# Fitting a nanobody to a carboxypeptidase regulatory-like domain

A surface rich in lysine, aspartate and other polar residues is a hard place to build an interface. Water already satisfies these groups, so a binder must replace the hydrogen bonds it displaces and make use of what little nonpolar surface there is. That is the problem posed by this site on a carboxypeptidase regulatory-like domain-containing protein from Candidatus Rokubacteria bacterium.

Target sequence: MIQHRHLVTLGAAACVALSLGTAWGAELRGRMTLASGQPAANEAIQLKDKEIGRTDGAGAYLLNLPAGKHTLTVKGQPVDVQVSPNGSRQDVRLK

Starting nanobody (VHH): EVQLVESGGGVVQPGGSLRLSCVASRIKKGGDTLAWYRQTPGNQRDWLATITSGGSKAYADSVKGRFTVSRDNAKNTVYLQMNSLRPEDTALYYCRDVYTGYWGQGTLVTVSS

Modelled complex:
């Protein structure tokens, strides 16, 4: 019992130590597209006016956020997201 | 918490202009980014425009060139100037604090001949 938690804790601590700037995050991922349906490529993703991530050339993104509701900003548009503790996928179509 | 009060709605003819105001009152420190939305019955609220604390602005394609967002930080007020109004602009208009997600109660704009 304790030995299993010890190994998991070491693994979790190592993963957290390698994570850039987030200790409490769950993953949120997906793709963002423009209103046209084209990828929203290379767009800054902001939370409270700070860039926290960026879409790639295909519009794909990956963020670490605390579980719960967040309002991101992409191209000035507010984007509501829900992050579960086990990770979430949310695709976004911008207007 | 932030509280938001929209005003300035009314009835105007097509081609007319109207300026909406959103006064933000902060009970707790809130965000500085405000956004305007509108809603017609039976539909989700549609984003129109955003203004950041630094004055950066963004607009939905449907209103670009006709609507202008601005702010007066001394009055804690954000404005939406609406020009060249069309009947399809008839809606309930909302202000939103993007940091907290809070909404105002809305102000009604009716554009009719």
């Amino acid at each position: 019992m304790i030995q299993h938690r010890h190994l998991v804790t070491l693994g979790a601590a190592a993963c957290v130590a390698l994570s850039l700037g987030t200790a409490w995050g769950a993953e949120l991922r997906g793709r963002m597209t423009l209103a046209s349906g084209q990828p929203a490529a290379n767009e800054a993703i902001q939370l409270k006016d700070k860039e926290i991530g960026r879409t790639d050339g295909a519009g794909a993104y990956l963020l670490n956020l605390p579980a719960g509701k967040h309002t991101l900003t992409v191209k000035g548009q507010p984007v509501d997201v829900q992050v579960s503790p086990n990770g979430s996928r949310q695709d976004v179509r911008l207007k | 918490e932030v509280q938001l009060v929209e005003s300035g709605g009314g009835v105007v003819q097509p081609g007319g202009s109207l300026r909406l105001s959103c006064v933000a009152s902060r009970i707790k420190k809130g965000g500085d980014t405000l956004a305007w939305y509108r809603q017609t019955p039976g539909n989700q609220r549609d984003w129109l425009a955003t203004i950041t604390s630094g004055g950066s602005k963004a607009y939905a394609d449907s209103v670009k060139g006709r609507f202008t967002v601005s702010r007066d930080n001394a009055k804690n007020t954000v404005y939406l100037q609406m020009n060249s109004l069309r009947p399809e602009d008839t809606a309930l208009y909302y202000c939103r604090d993007v940091y907290t997600g809070y909404w105002g109660q809305g102000t009604l704009v009716t554009v009719s001949s």

Numbering runs sequentially along each chain and follows no antibody scheme. All structures and binding effects here come from computation rather than experiment.

At the start, binder Asp46 and Arg96 form salt bridges with target Lys95 and Asp80, respectively. Binder Thr33 hydrogen-bonds to target Asp49, and binder Thr50 to the backbone of target Gly76. Among the binder's packing residues, Trp47 lies against target Gln77 and Pro78, Ala58 against Gly76, Val98 against Pro78, and Tyr99 against Lys48.

Each mutant is built from and compared with the incumbent, the best design so far. All mutations are in the binder.

## Ser53→Lys

Ser53, in CDR2, has no lasting contact with the target. With lysine here the modelled interface improves, and the mutant becomes the incumbent.

Lys53 makes no stable contact either, but binder Arg96 gains a hydrogen bond to target Thr71. A small shift in pose or longer-range attraction to target Asp49 may contribute, though no direct contact explains the gain.

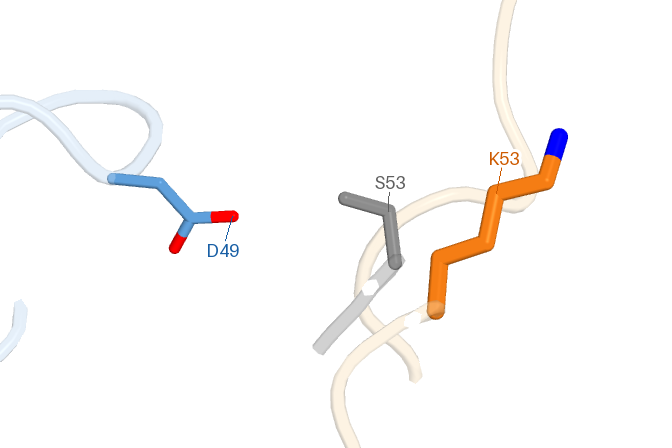
Ser53→Lys with target Asp49, showing the old side chain in gray, the new one in orange and the target in blue. The close-ups each come from a single predicted structure, whose polar contacts are dashed; the description keeps to bonds found in a majority of the models.

## Tyr99→Phe

Tyr99, in CDR3, rests against target Lys48 and Asp49 and hydrogen-bonds to the latter. Phenylalanine removes only its hydroxyl. The modelled interface holds about level, and the incumbent stays.

The ring keeps its packing but loses the hydrogen bond. The bonds from binder Thr33 to target Asp49 and from binder Arg96 to target Thr71 also disappear. In this design, the ring appears to supply most of the position's value.

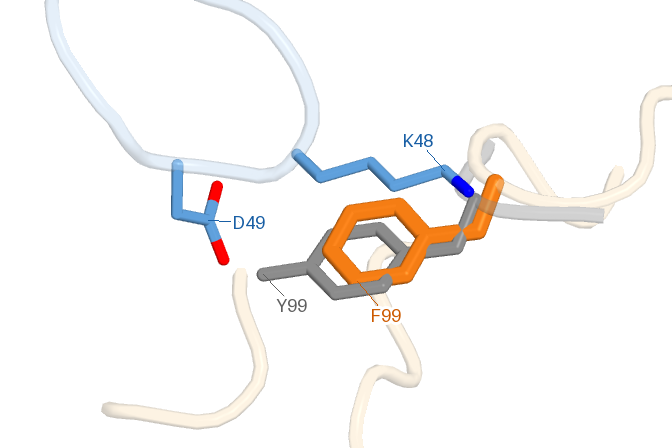
Tyr99→Phe with target Lys48 and Asp49.

## Val98→Tyr

Val98, in CDR3, sits against target Pro78. Tyrosine makes the modelled interface deteriorate sharply, so valine remains.

The mutant has no reliable pose from which to read contacts. Valine and proline make a compact nonpolar pair, and a large aromatic ring probably does not fit in the same space.

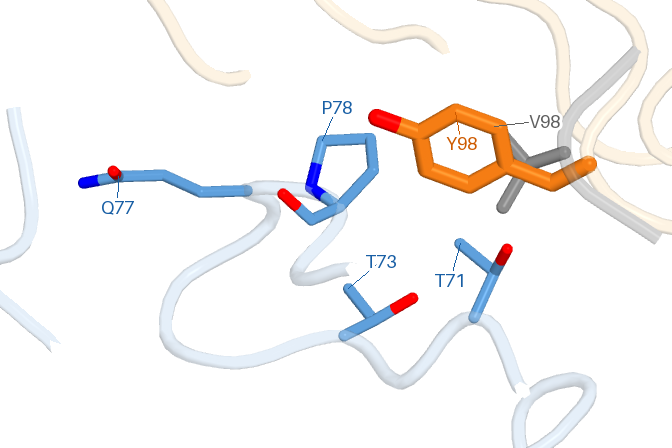
Val98→Tyr laid onto the incumbent's pose, with target Thr71, Thr73, Gln77 and Pro78.

## Arg96→Met

In CDR3, Arg96 pairs with the charge of target Asp80 and hydrogen-bonds to target Thr71. Methionine is also long and flexible, but neutral. The modelled interface deteriorates severely, and the mutation is dropped.

No trustworthy binding arrangement emerges. Methionine cannot reproduce the polar interactions of arginine's tip, which suggests that a long side chain alone is insufficient.

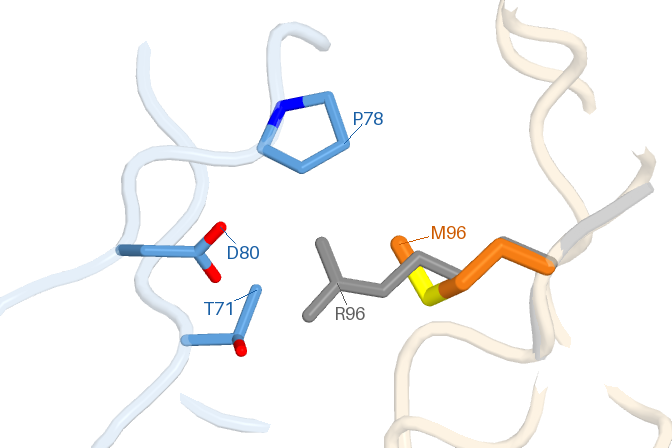
Arg96→Met overlaid on the incumbent's pose, with target Thr71, Pro78 and Asp80.

## Ala58→Val

Ala58, in CDR2, touches target Gly76, and valine adds two methyl groups to it. The result is a large deterioration of the modelled interface, leaving the incumbent in place.

The mutant's placement is uncertain. Valine branches right beside the backbone, and bulk at that point may obstruct a close approach to the target loop.

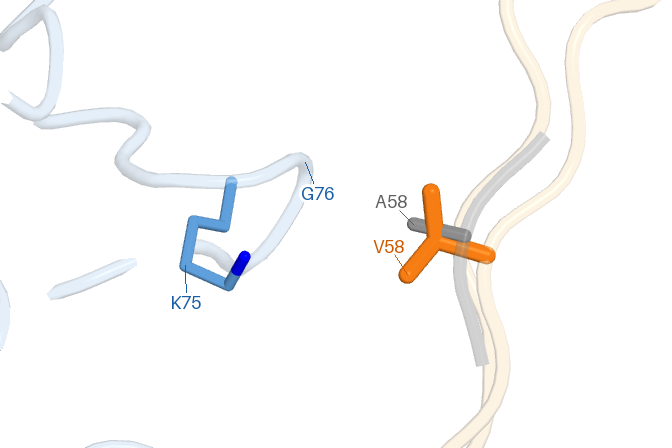
Ala58→Val with target Lys75 and Gly76.

## Thr33→Ser

Thr33, in CDR1, hydrogen-bonds to target Asp49. Serine keeps the hydroxyl and gives up a methyl group. The modelled interface deteriorates greatly, and threonine is retained.

With no dependable pose, the cause is unclear. The methyl may orient the hydroxyl or support the surrounding binder residues. Keeping a functional group does not guarantee keeping its geometry.

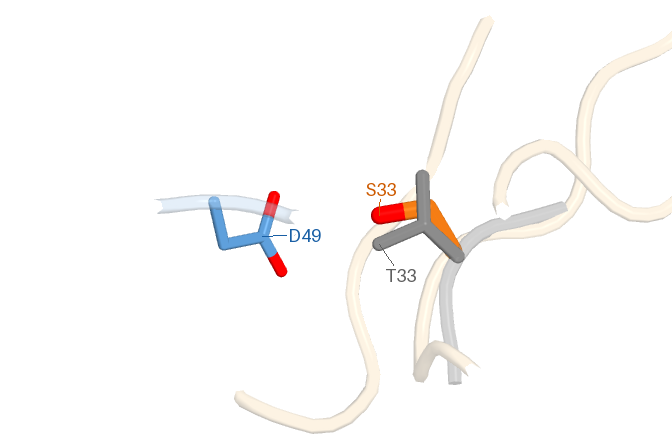
Thr33→Ser laid onto the incumbent's pose, with target Asp49.

## Arg96→Asn

Asparagine puts a short polar amide where Arg96 reaches target Thr71 and Asp80. This mutant is set aside because its modelled interface deteriorates steeply.

The complex cannot be placed with confidence. Asparagine can donate hydrogen bonds, but it probably lacks both the reach and the charge that these partners require.

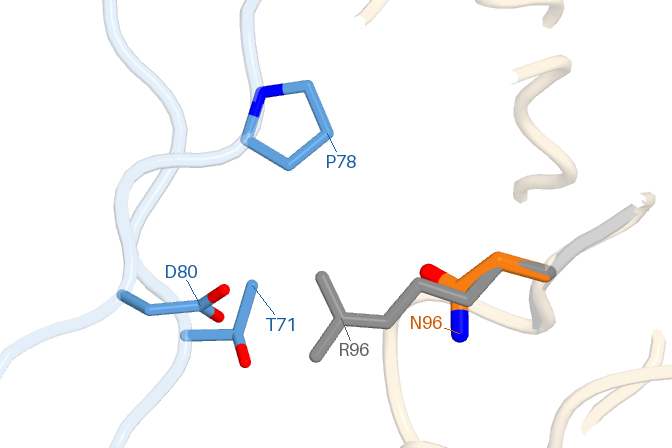
Arg96→Asn superposed on the incumbent's pose, with target Thr71, Pro78 and Asp80.

## Arg96→Tyr

Tyrosine offers a ring and a distant hydroxyl to Arg96's partners, target Thr71 and Asp80. The modelled interface deteriorates by a wide margin, and arginine stays.

Again the pose is unresolved. A rigid, neutral ring seems a poor substitute for a flexible cation facing a carboxylate.

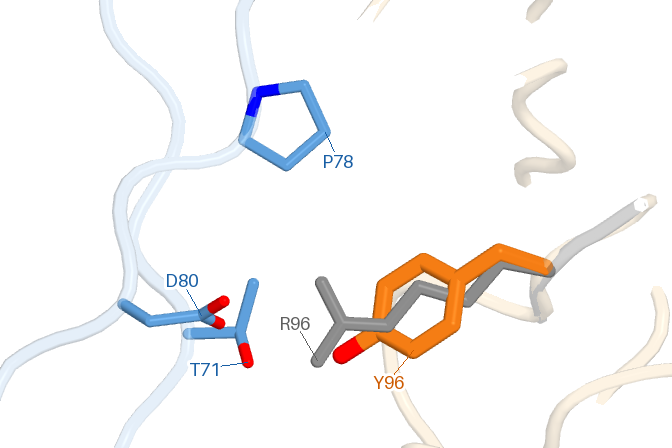
Arg96→Tyr laid onto the incumbent's pose, with target Thr71, Pro78 and Asp80.

## Arg96→His

Histidine replaces the arginine that links target Thr71 and Asp80 with a small ring capable of taking up a proton. The modelled interface deteriorates, though less than with the other replacements, and the incumbent stands.

This mutant also lacks a credible pose. Histidine is shorter than arginine and mostly uncharged at neutral pH, consistent with a need for positive charge on a long side chain.

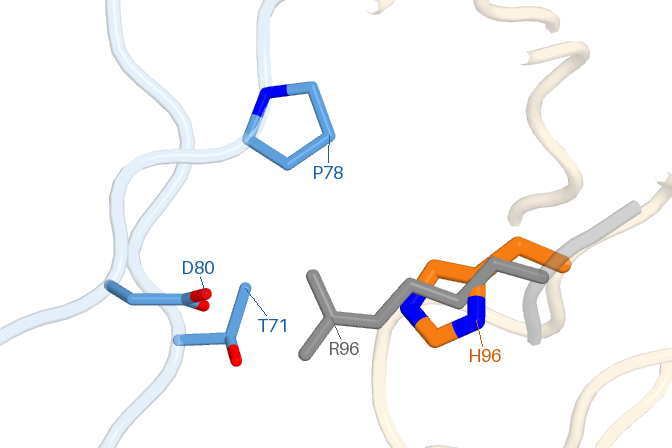
Arg96→His with target Thr71, Pro78 and Asp80.

## Thr100→Asn

Thr100, in CDR3, makes no persistent target contact. Changing it to asparagine improves the modelled interface, so the new incumbent carries Ser53→Lys + Thr100→Asn.

Asn100 does not engage the target steadily either, but its neighbour Tyr99 now packs against target Thr71. Asparagine accepts backbone shapes that threonine disfavors, and may let the loop seat that ring better.

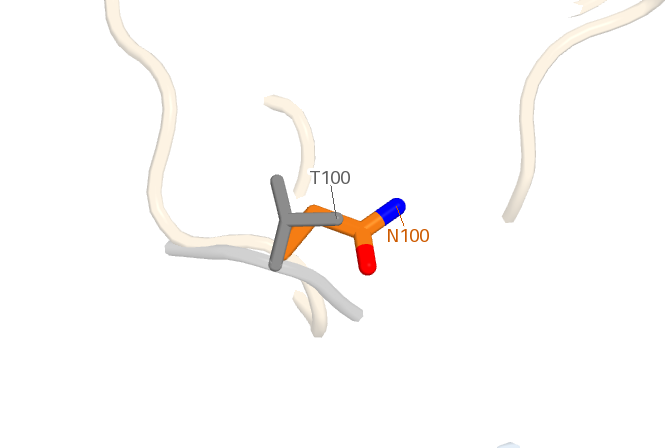
Thr100→Asn, with no target residue near enough to draw.

## Tyr99→Phe alongside Asn100

In this incumbent, Tyr99 lies among target Leu47, Lys48, Thr71 and Thr73. It hydrogen-bonds to Thr73 and to both the backbone and side chain of target Asp49. When the hydroxyl is removed, the modelled interface deteriorates, so tyrosine is kept.

Phe99 packs only against target Lys48 and Asp49, and binder Thr33 loses its bond to Asp49. The previously neutral mutation now has a cost, probably because tyrosine has more polar interactions to lose. A mutation's effect depends on the design that receives it.

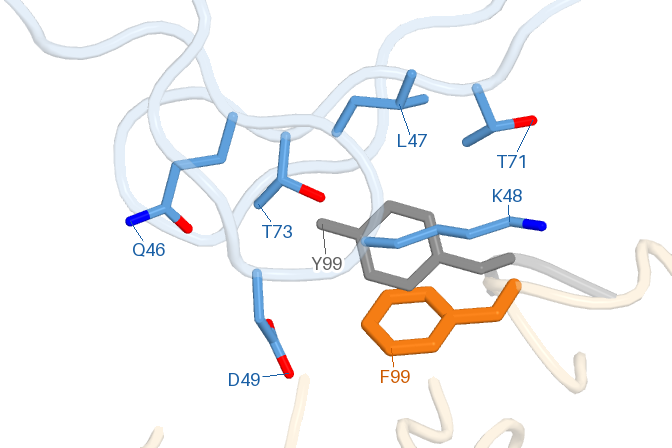
Tyr99→Phe with target Gln46, Leu47, Lys48, Asp49, Thr71 and Thr73.

## Tyr99→Leu

Leucine puts a branched aliphatic group where Tyr99 spans target Leu47 to Asp49, Thr71 and Thr73. The modelled interface deteriorates heavily, and the mutant is discarded.

Leu99 only grazes target Lys48 and Asp49, and binder Thr33 again loses its hydrogen bond. New contacts, from binder Trp47 and Ala60 to target Lys95 and from binder Asp61 to target Ala35, do not compensate. Comparison with phenylalanine suggests that the flat ring matters as well as the hydroxyl.

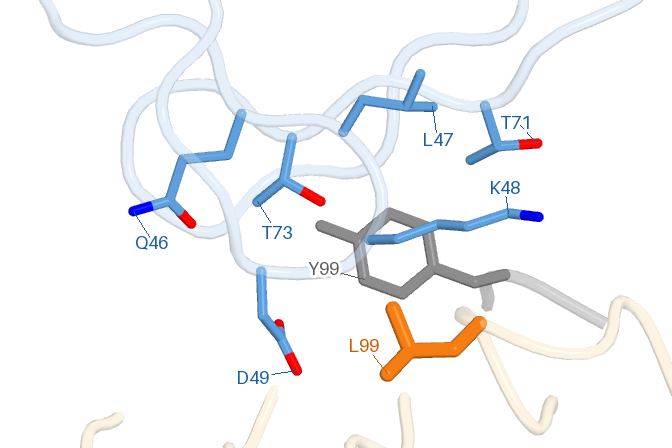
Tyr99→Leu with target Gln46, Leu47, Lys48, Asp49, Thr71 and Thr73.

## Ala58→Gln

Glutamine extends a flexible polar chain from the spot where Ala58 meets target Gly76. A pronounced deterioration of the modelled interface follows, and the mutation is not kept.

Gln58 reaches target Lys75 as well as Gly76, so the contacts alone do not explain the loss. Its amide may be partly shielded from water without finding a hydrogen-bond partner.

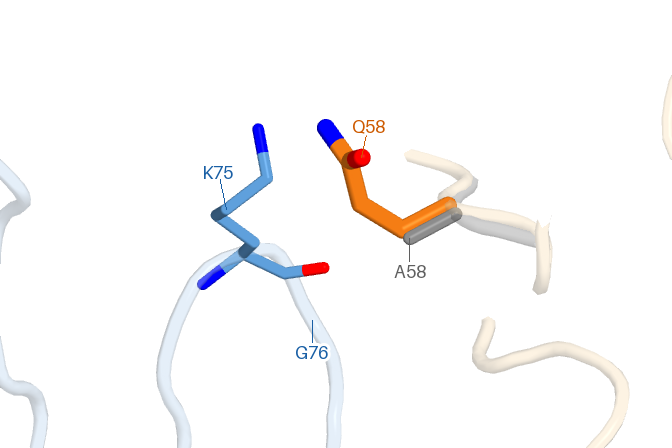
Ala58→Gln with target Lys75 and Gly76.

## Ala58→Tyr

Here Ala58's methyl, lying against target Gly76, gives way to an aromatic side chain. The modelled interface improves, and the incumbent becomes Ser53→Lys + Ala58→Tyr + Thr100→Asn.

Tyr58 packs against target Lys75 and Gly76. Binder Tyr99 loses its hydrogen bond to the side chain of target Asp49 but keeps the backbone one. Glutamine touches the same residues as Tyr58, so shape is the likely difference: a flat ring can cover the loop without glutamine's flexibility or valine's branching near the backbone.

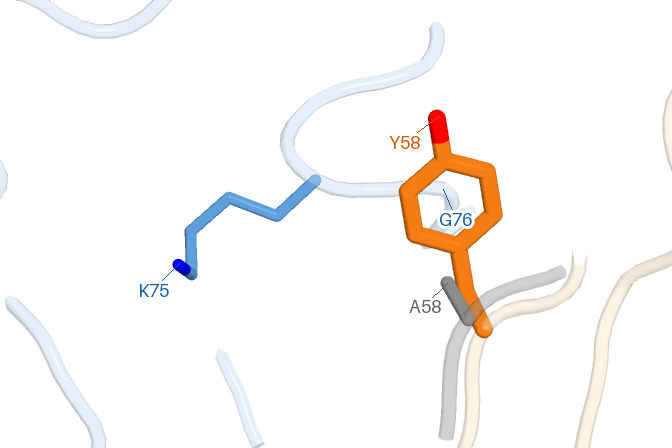
Ala58→Tyr with target Lys75 and Gly76.

## Val98→Ile

Isoleucine adds one carbon to Val98, which contacts target Pro78. The modelled interface deteriorates, and the incumbent is unchanged.

Ile98 still meets Pro78 and also touches target Thr71. The added bulk may crowd a spot already used by binder Arg96 and Tyr99, although neither loses a contact. Touching more of the target need not mean fitting it better.

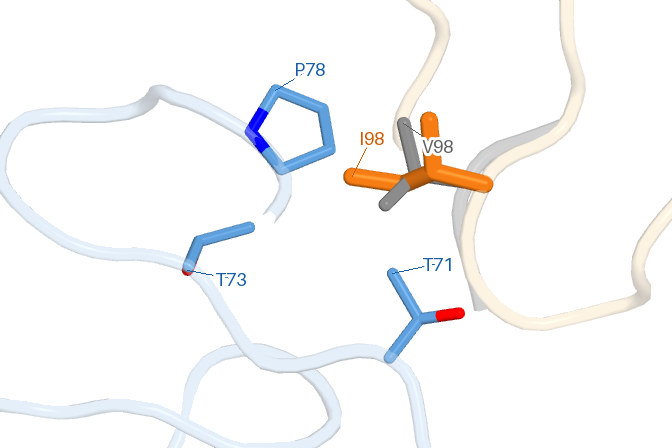
Val98→Ile with target Thr71, Thr73 and Pro78.

## Gly31→Leu

Gly31, in CDR1, has no regular partner on the target. With leucine in its place the modelled interface is essentially unchanged, and glycine stays.

Leu31 finds no steady partner either, while binder Asp32 comes near the similarly charged target Asp49. The added hydrophobic group apparently has no target surface to cover.

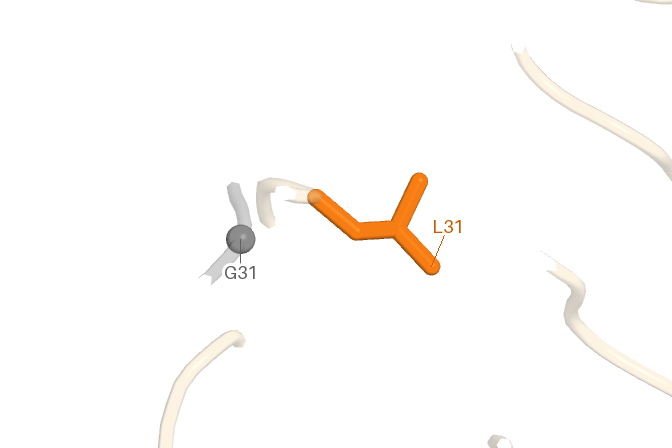
Gly31→Leu, with no target residue within drawing distance.

## Thr50→Gln

Thr50, in CDR2, rests on target Gly76 and hydrogen-bonds to its backbone. Glutamine carries its polar group farther out. The modelled interface deteriorates drastically, so threonine remains.

No convincing pose is found. A bond to the backbone demands precise spacing, and the longer side chain may overshoot.

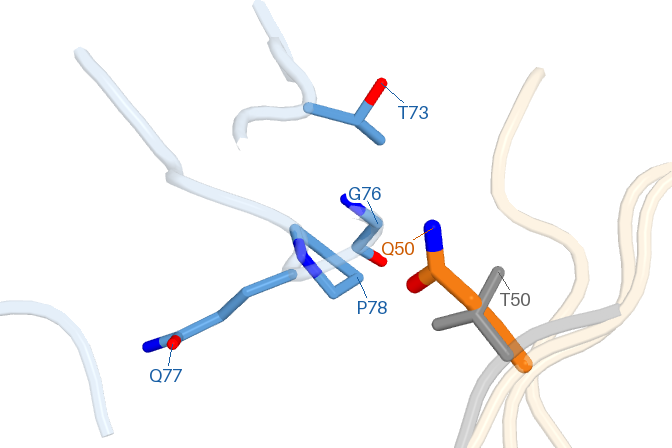
Thr50→Gln overlaid on the incumbent's pose, with target Thr73, Gly76, Gln77 and Pro78.

## Val98→Tyr alongside Tyr58 and Asn100

Val98 still lies against target Pro78 when tyrosine is tried in this newer incumbent. The modelled interface again deteriorates sharply, and valine is retained.

The pose is once more uncertain. Together with the isoleucine result, this suggests a size limit that the intervening mutations have not relaxed.

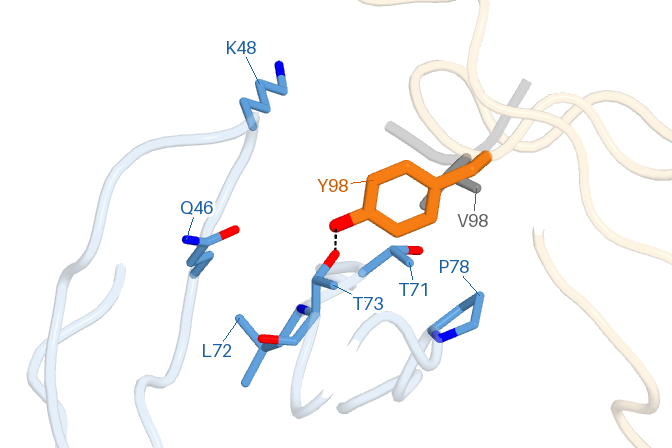
Val98→Tyr with target Gln46, Lys48, Thr71, Leu72, Thr73 and Pro78.

## The resulting design

The best design overall is Ser53→Lys + Ala58→Tyr + Thr100→Asn. Its modelled interface improves greatly on the starting one, although confidence in that interface is only moderate.

Final sequence: EVQLVESGGGVVQPGGSLRLSCVASRIKKGGDTLAWYRQTPGNQRDWLATITKGGSKYYADSVKGRFTVSRDNAKNTVYLQMNSLRPEDTALYYCRDVYNGYWGQGTLVTVSS

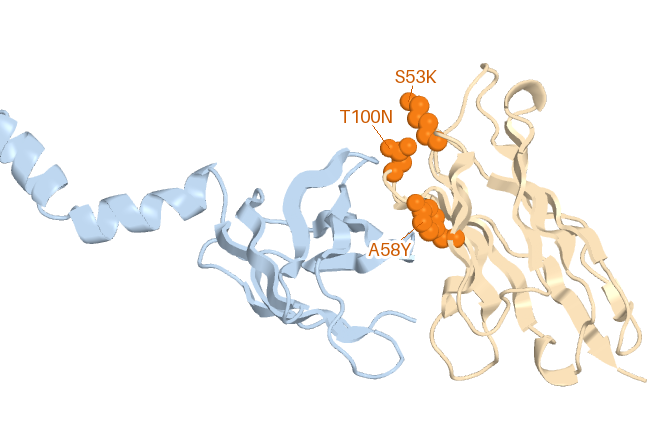
The whole final complex, with the target pale blue, the binder pale orange and the side chains that differ from the start as orange spheres.

## What this target wants from a binder

Along the target's strands, the predictions favor arginine at binder position 96, reaching Asp80 and Thr71, and a compact valine at 98 against Pro78. At binder position 99 they favor tyrosine, which packs among target Leu47, Lys48, Thr71 and Thr73 and hydrogen-bonds to Thr73 and the Asp49 backbone.

The target's stretch from Lys75 to Pro78 is covered by the binder's flat aromatics, Tyr58 and Trp47. Threonines are favored at binder positions 33 and 50, bonding to target Asp49 and Gly76. Binder Asp46 pairs with target Lys95, though neither it nor Trp47 is tested by mutation. Binder Lys53 and Asn100 appear to help indirectly.

The predictions argue against replacing the binder's Arg96 with a neutral residue, enlarging Val98, lengthening Thr50, trimming Thr33, or removing Tyr99's ring or, once Asn100 is present, its hydroxyl. They also disfavor valine and glutamine at binder position 58, where the shape of a side chain seems to matter more than its size.